User: The target is the transcription regulator AsnC/Lrp ligand binding domain-containing protein from unclassified Candidatus Bathyarchaeota.

Target sequence: MKAFVLLNTELGQEASIIEALDGVKEINAINSLYGIYDLIIEMEAESMDKIKEIVFNKVRRLEHVKSTITLLTYGEPIINE

Starting minibinder: SPNYYPNFVAVSPDGKIRAVSVRSKGKSPFLALAIKEGDRWRVNIYRFKGDEAVAVDSVPAEDVKTIEDMRKLALEYAKRYQ

Modelled complex:
Amino acid sequence: MKAFVLLNTELGQEASIIEALDGVKEINAINSLYGIYDLIIEMEAESMDKIKEIVFNKVRRLEHVKSTITLLTYGEPIINE
Amino acid sequence: SPNYYPNFVAVSPDGKIRAVSVRSKGKSPFLALAIKEGDRWRVNIYRFKGDEAVAVDSVPAEDVKTIEDMRKLALEYAKRYQ
């Protein structure tokens, strides 16, 4: 199950975010962006519930993360929450 | 801005990842994410729900050459998912 996370961080903190997420096995790639979001994180896990857990516990808790949007994969029933 | 998310564009430095947020009059915002897979583009269309967005379609997008093409595509889906 693939997902993407758009991430906005405090100015100049992209490298610290990338370093802090090093070793998270469900993260396949982190790419820089030009625009109002600074990073896009490619994730893959067993389920969207696992993706949400990792975003909440390991991404959003990082000190310099201002906001995230999780782009969940096609076919997962998020609407039924 | 009158929408939940501002109209924005985000592009990776190598140009292989593009994201366009669109807003429709009084409707939920949508996002198109274009990713280059080898020689082809795939475009995922998402409908926003708070701080999450859920994919509503995923298509190969040989004809999506510009940010404006992505914006038009996302708006077409926004009209469909009223």

All structures and binding outcomes here come from computation, not measurement. What does p.Leu33Ala + p.Glu52Ala do to the binder?

Reply: Predicted affinity falls sharply, so the start remains the reference. In the starting binder, Leu33 on strand 3 rests against target Phe4 and Ile40, while Glu52 on strand 5 touches target Leu72 and forms a salt bridge with Lys52. The mutant has no reliable pose. Removing both hydrophobic bulk and a charge is probably costly, but their shares cannot be separated.

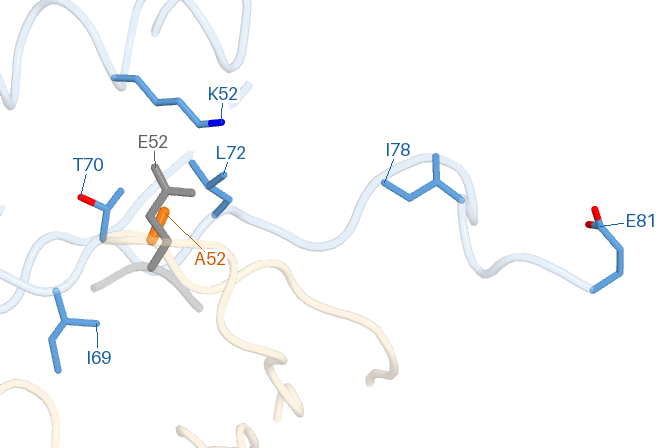
The binder's p.Glu52Ala near target Lys52 and Leu72, with the old side chain gray, the new one orange and target residues blue. Throughout, dashed lines are the polar contacts of just the one model drawn; the description keeps to bonds found in a majority of the models.

User: What about p.Ser12Thr?

Reply: It is predicted to weaken binding. The binder's loop residue Ser12 only grazes target Ser32 and Leu33. Threonine settles against target Asn31, but binder Ile17 loses Asn31, and binder Ile17 and Leu33 both lose target Ile40. The added methyl may crowd these neighbours.

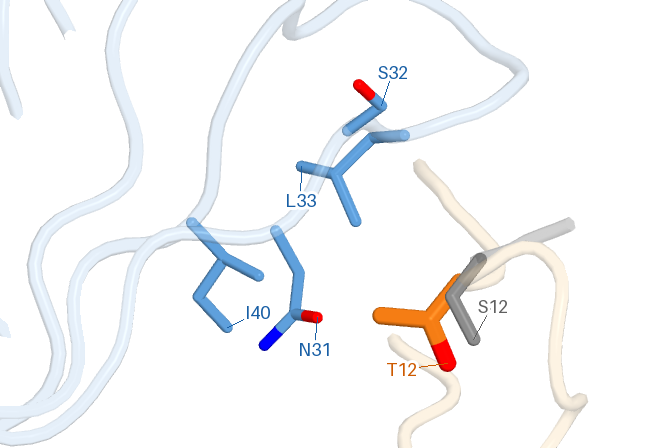
The p.Ser12Thr edit beside target Asn31, Ser32, Leu33 and Ile40.

User: And p.Val9Leu + p.Ala55Glu?

Reply: Predicted affinity rises, and this mutant becomes the reference. On strand 1, Val9 hardly reaches the target's Tyr34 to Ile36 loop. Leucine lies against target Ile36 and Tyr37, which binder Phe8 gives up, and makes a backbone hydrogen bond with Ile36. On strand 5, Glu55 keeps the backbone bond to target Leu72, loses Tyr74 and adds a hydrogen bond to Thr73. Either edit could supply the gain.

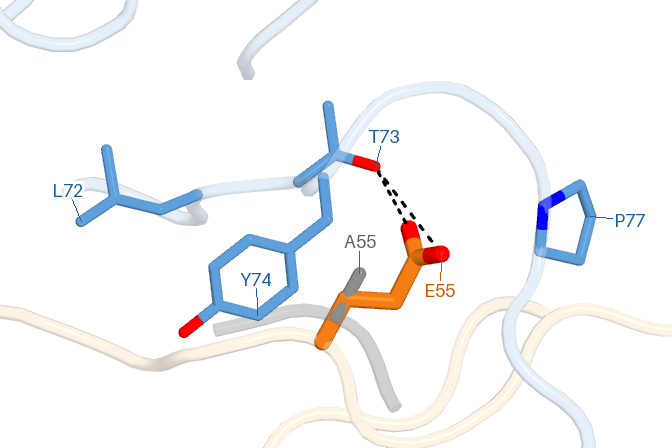
The p.Ala55Glu edit near target Leu72, Thr73 and Tyr74.

User: How does p.Phe48Tyr + p.Met70Leu fare?

Reply: The pair is predicted to strengthen binding, and the reference now includes both. Residue 48 on strand 4 sits against target Ile69 with either ring, and residue 70 in the binder's helix has no lasting target contact. Binder Phe8 picks up target Gly35, while Leu9 stops packing on Ile36. These small changes do not explain the improvement.

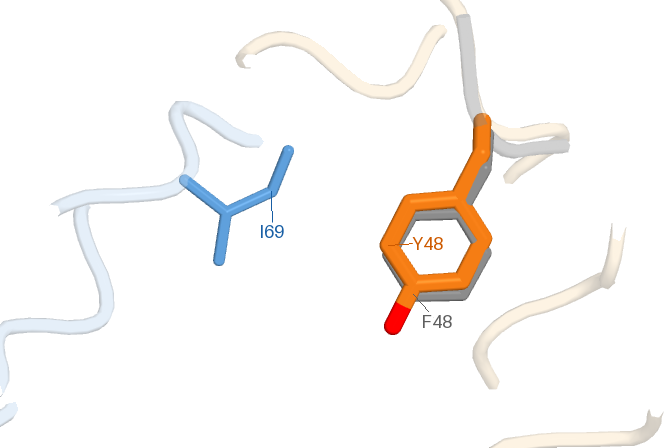
The p.Phe48Tyr edit next to target Ile69.

User: What does p.Ser12Thr do on this reference?

Reply: Predicted affinity decreases again. Threonine only brushes the target around Asn31, yet binder Ile17 loses Asn31 and binder Leu33 loses target Ile40. A similar disturbance in both backgrounds suggests that this loop position has little spare room.

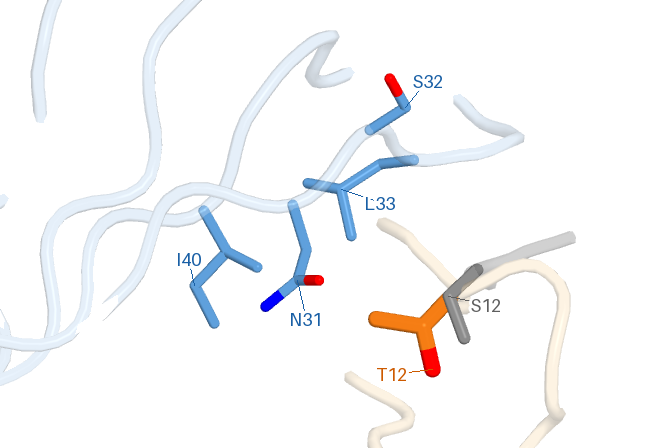
The p.Ser12Thr edit with target Asn31, Ser32, Leu33 and Ile40.

User: What happens with p.Ala10Tyr?

Reply: Predicted affinity drops steeply. Ala10 on strand 1 nestles against target Leu33. Tyrosine also reaches target Ile40 and hydrogen bonds to Asn31 and Glu42, but the binder shifts. Its Leu9 and Val11 lose their backbone bonds to target Ile36 and Tyr34, and Asn7 pairs with Ile36 instead. The ring's new contacts seem to come at the expense of the original strand pairing.

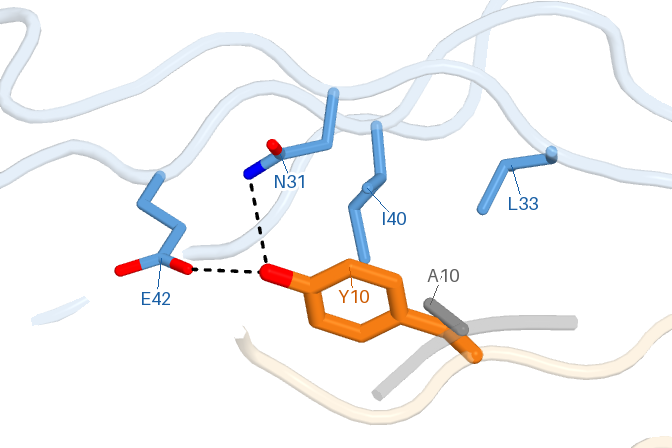
The p.Ala10Tyr edit among target Asn31, Leu33, Ile40 and Glu42, with the old binder overlaid on the new pose.

User: And p.Pro13Leu + p.Ala53Met?

Reply: Together they are predicted to weaken binding greatly. The loop residue Pro13 leans on target Tyr34, whereas leucine contacts Ser32 and bonds to its backbone. On strand 5, Met53 retains alanine's backbone bonds to target Thr70 and Leu72 and adds contact with Leu71. The pose moves, separating binder Leu9 from target Tyr37 and breaking binder Asp51's salt bridge with Arg60. Lost proline rigidity or added bulk could be responsible.

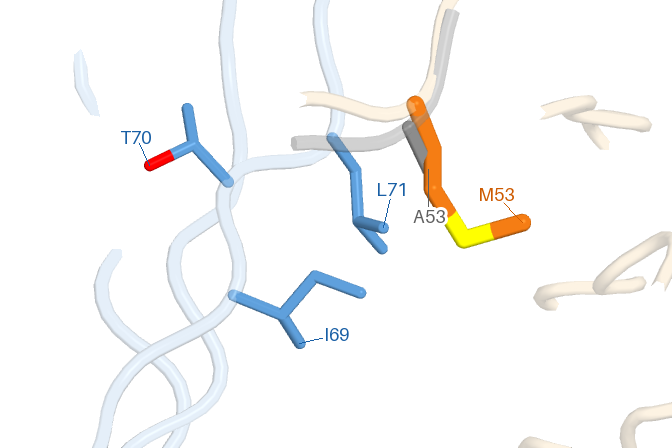
The p.Ala53Met edit beside target Ile69, Thr70 and Leu71.

User: What about p.Leu9Val + p.Val11Ala?

Reply: There is a large fall in predicted affinity. Back to valine, residue 9 loses its backbone bond to target Ile36 and its contact with Tyr37. Ala11 keeps the backbone bond to target Tyr34 but no longer packs against it. Shortening both side chains probably leaves strand 1 poorly supported against this loop.

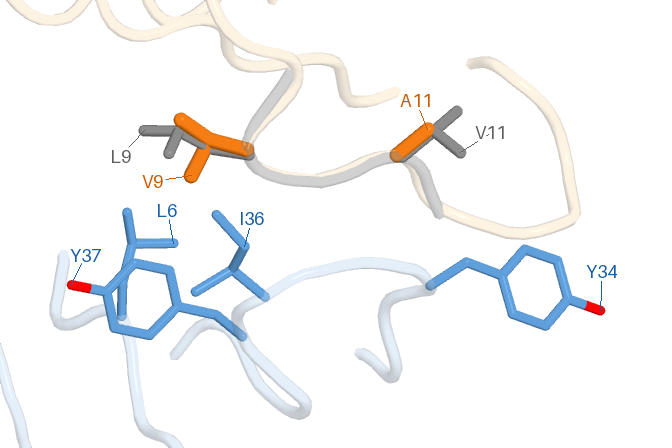
The p.Leu9Val + p.Val11Ala edits near target Tyr34, Ile36 and Tyr37.

User: How does p.Ala10Trp + p.Ser12Thr compare?

Reply: Predicted affinity decreases. Tryptophan spreads beyond target Leu33 to Phe4, Asn31, Ile40 and Glu42, while Thr12 makes no steady contact. The binder moves much as it does with Tyr10, with its Asn7 replacing Leu9 as the partner of target Ile36. That suggests crowding by the ring, although Thr12 is also unfavorable alone.

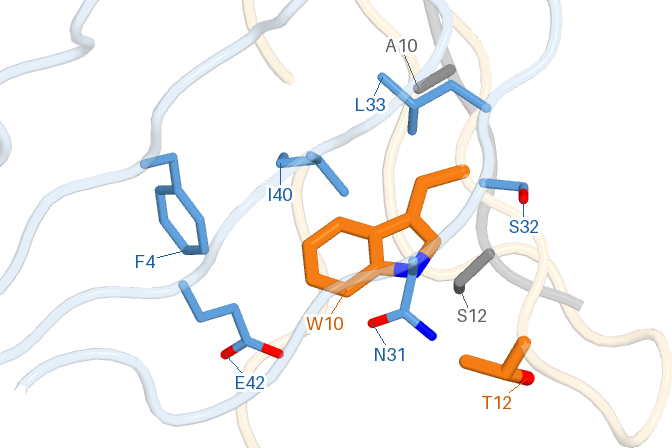
The p.Ala10Trp + p.Ser12Thr edits near target Phe4, Asn31, Leu33 and Ile40, with the old binder overlaid on the new pose.

User: And p.Ser12Asn?

Reply: This edit is predicted to weaken binding severely. Asparagine scarcely touches target Asn31, and the pose shifts, with binder Leu9 losing Ile36 and Tyr37 and binder Asn7 taking over Ile36. Like threonine, asparagine is larger than serine, so size may matter more than polarity here.

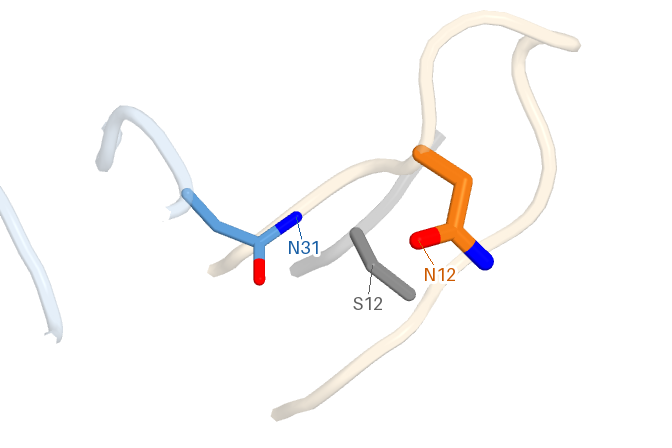
The p.Ser12Asn edit by target Asn31, with the old binder overlaid on the new pose.

User: What does p.Ala10Ile + p.Glu52Asp do?

Reply: Predicted affinity falls. Ile10 keeps target Leu33 and adds Gly35 and Tyr37, but binder Leu9 loses its hold on Ile36 and Tyr37, which Phe8 now touches. Asp52 still contacts target Leu72 but forms no salt bridge with Lys52, presumably because it is too short. Either loss could matter.

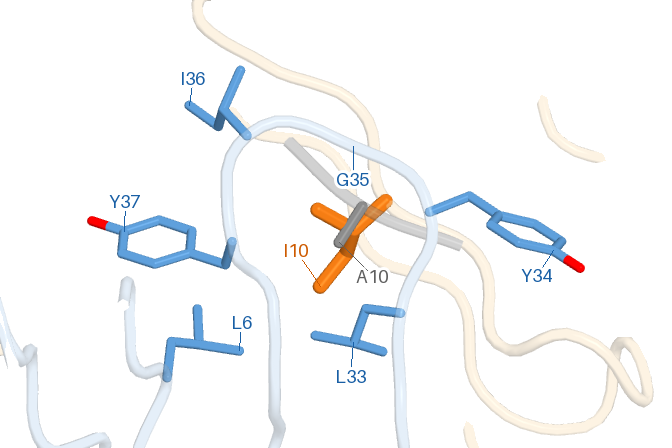
The p.Ala10Ile edit against target Leu33, Gly35 and Tyr37.

User: What about p.Asn7Asp + p.Tyr48Phe?

Reply: The mutant is predicted to weaken binding. Residue 7 on strand 1 has no stable target contact in either form, and Phe48 meets target Ile69 as tyrosine does. Binder Glu52 loses its packing against target Lys52. The result is compatible with a preference for Tyr48, but the new negative charge could also account for it.

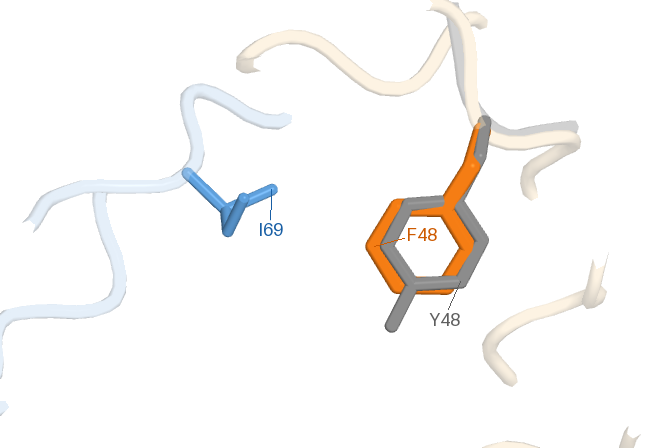
The p.Tyr48Phe edit next to target Ile69.

User: And p.Asp51Gln?

Reply: Predicted affinity is essentially unchanged, and the reference stays. Neutral glutamine at this loop position gives up the salt bridge with target Arg60 but keeps the backbone bond to Thr70. The charge pair therefore looks dispensable.

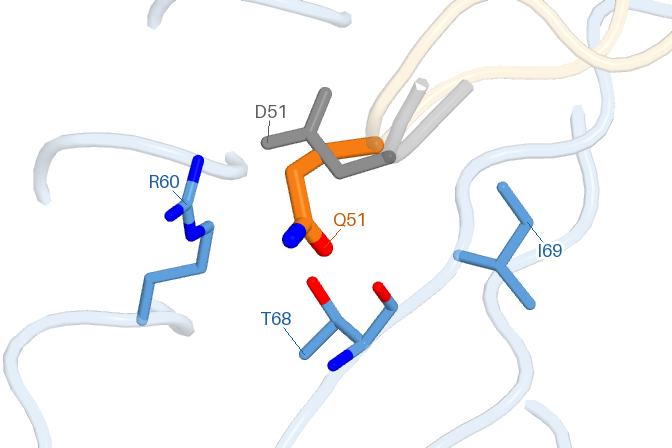
The p.Asp51Gln edit near target Arg60, Thr68 and Ile69.

User: How does p.Arg71Lys fare?

Reply: Predicted affinity increases, making this mutant the reference. Neither side chain at this position in the binder's helix holds a contact with the target, and binder Val54 loses its contact with target Tyr74. The interface offers no explanation for the gain.

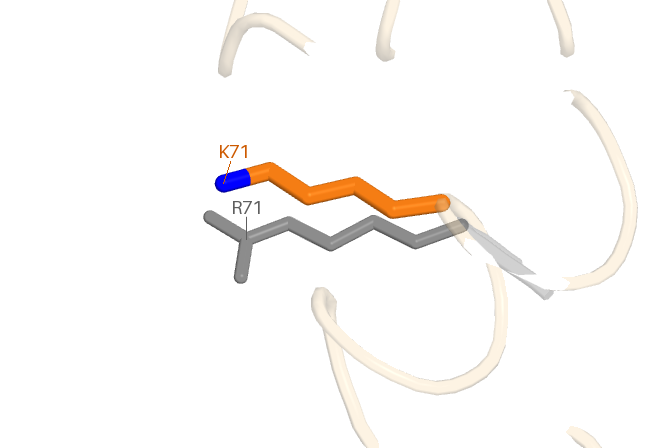
The p.Arg71Lys edit, with no target residue close enough to draw.

User: What happens with p.Arg47Lys + p.Ala53Gly?

Reply: Predicted affinity holds about level, so neither edit is kept. Arg47 on strand 4 forms a salt bridge with target Glu81, which lysine does not maintain. Gly53 preserves the backbone bonds to target Thr70 and Leu72. Unless the edits offset each other, neither that salt bridge nor alanine's methyl contributes much.

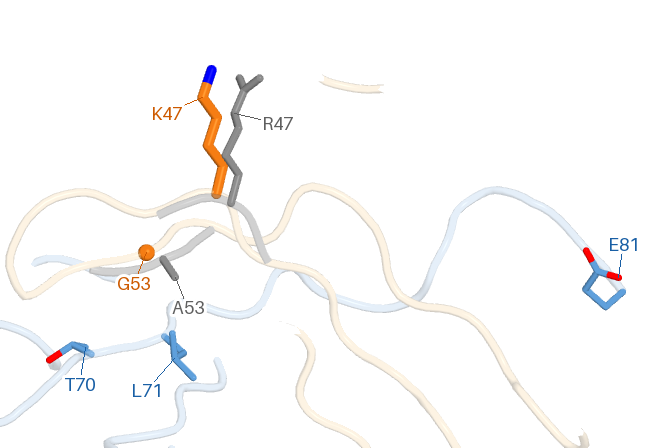
The p.Arg47Lys + p.Ala53Gly edits near target Thr70, Leu71 and Glu81.

User: And p.Ile35Phe + p.Glu55Ile?

Reply: Predicted affinity barely moves, leaving the reference as it is. On strand 3, Phe35 takes over isoleucine's contact with target Phe4. Ile55, like glutamate, touches target Thr73 and bonds to the Leu72 backbone. Position 55 apparently needs no charge, which suggests, without isolating it, that Leu9 drives the earlier gain.

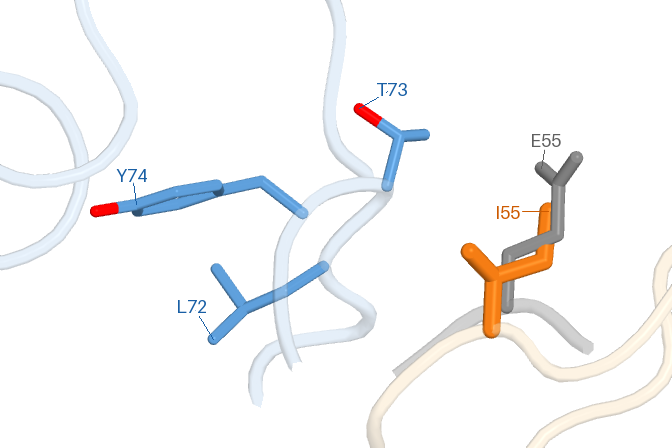
The p.Glu55Ile edit beside target Leu72, Thr73 and Tyr74.

User: What about p.Leu9Phe + p.Leu31Tyr?

Reply: Predicted affinity decreases drastically. In the reference, Leu9 bonds to the backbones of target Ile36 and Tyr37 and packs against Tyr37, whereas phenylalanine only skims that loop. On strand 3, Tyr31 keeps leucine's contact with target Leu71 and adds Ile69, while binder Asp51 loses its backbone bond to Thr70. Pairing suffers on both sides of the interface, and either ring may be at fault.

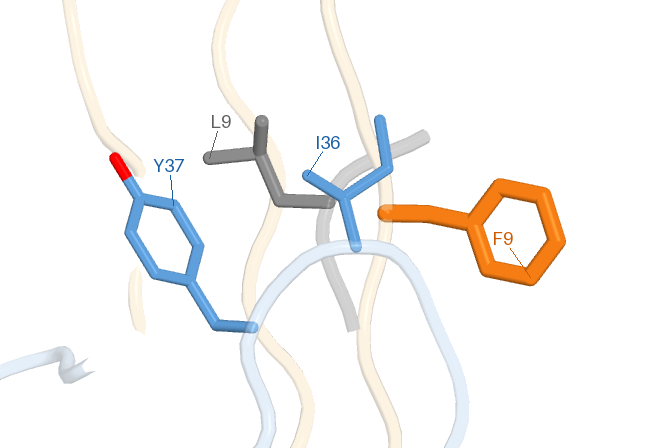
The p.Leu9Phe edit near target Ile36 and Tyr37.

User: Which design comes out best overall?

Reply: The one carrying p.Val9Leu + p.Phe48Tyr + p.Ala55Glu + p.Met70Leu + p.Arg71Lys. Its predicted affinity is far above the start's, and its interface is modelled with confidence.

Final sequence: SPNYYPNFLAVSPDGKIRAVSVRSKGKSPFLALAIKEGDRWRVNIYRYKGDEAVEVDSVPAEDVKTIEDLKKLALEYAKRYQ

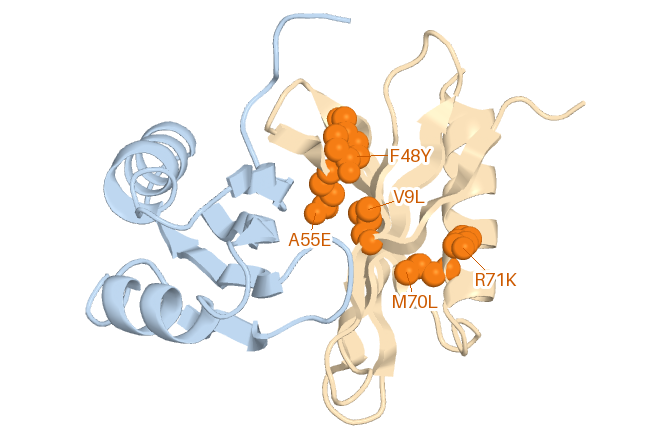
The final complex, with the target pale blue, the binder pale orange and side chains that differ from the start as orange spheres.

User: What does this target want from a binder?

Reply: The predictions favor backbone pairing along two stretches. Binder residues 9 and 11 pair with the target's Tyr34 to Tyr37 loop, and binder residues 51, 53 and 55 pair with target Thr70 and Leu72. Leucine looks best at binder position 9, supported by small Ala10 and Ser12, with Val11 and Pro13 alongside.

Hydrophobic and aromatic side chains fill out the interface: binder Ile17, Leu33 and Ile35 over target Ile40 and Phe4, and binder Leu31, Tyr46 and Tyr48 over target Leu71 and Ile69. Binder Glu52 seems worth keeping for its reach to target Lys52, though it is never changed alone. The salt bridges from binder positions 47 and 51 appear optional, and positions 35 and 55 look tolerant. Binder Leu70 and Lys71 accompany gains that contacts leave unexplained.

The predictions argue against enlarging binder positions 10 and 12 and, less conclusively, against bulk at 13 and 53 or rings at 9 and 31. Extra side-chain contacts are not favored when they disrupt the backbone pairing.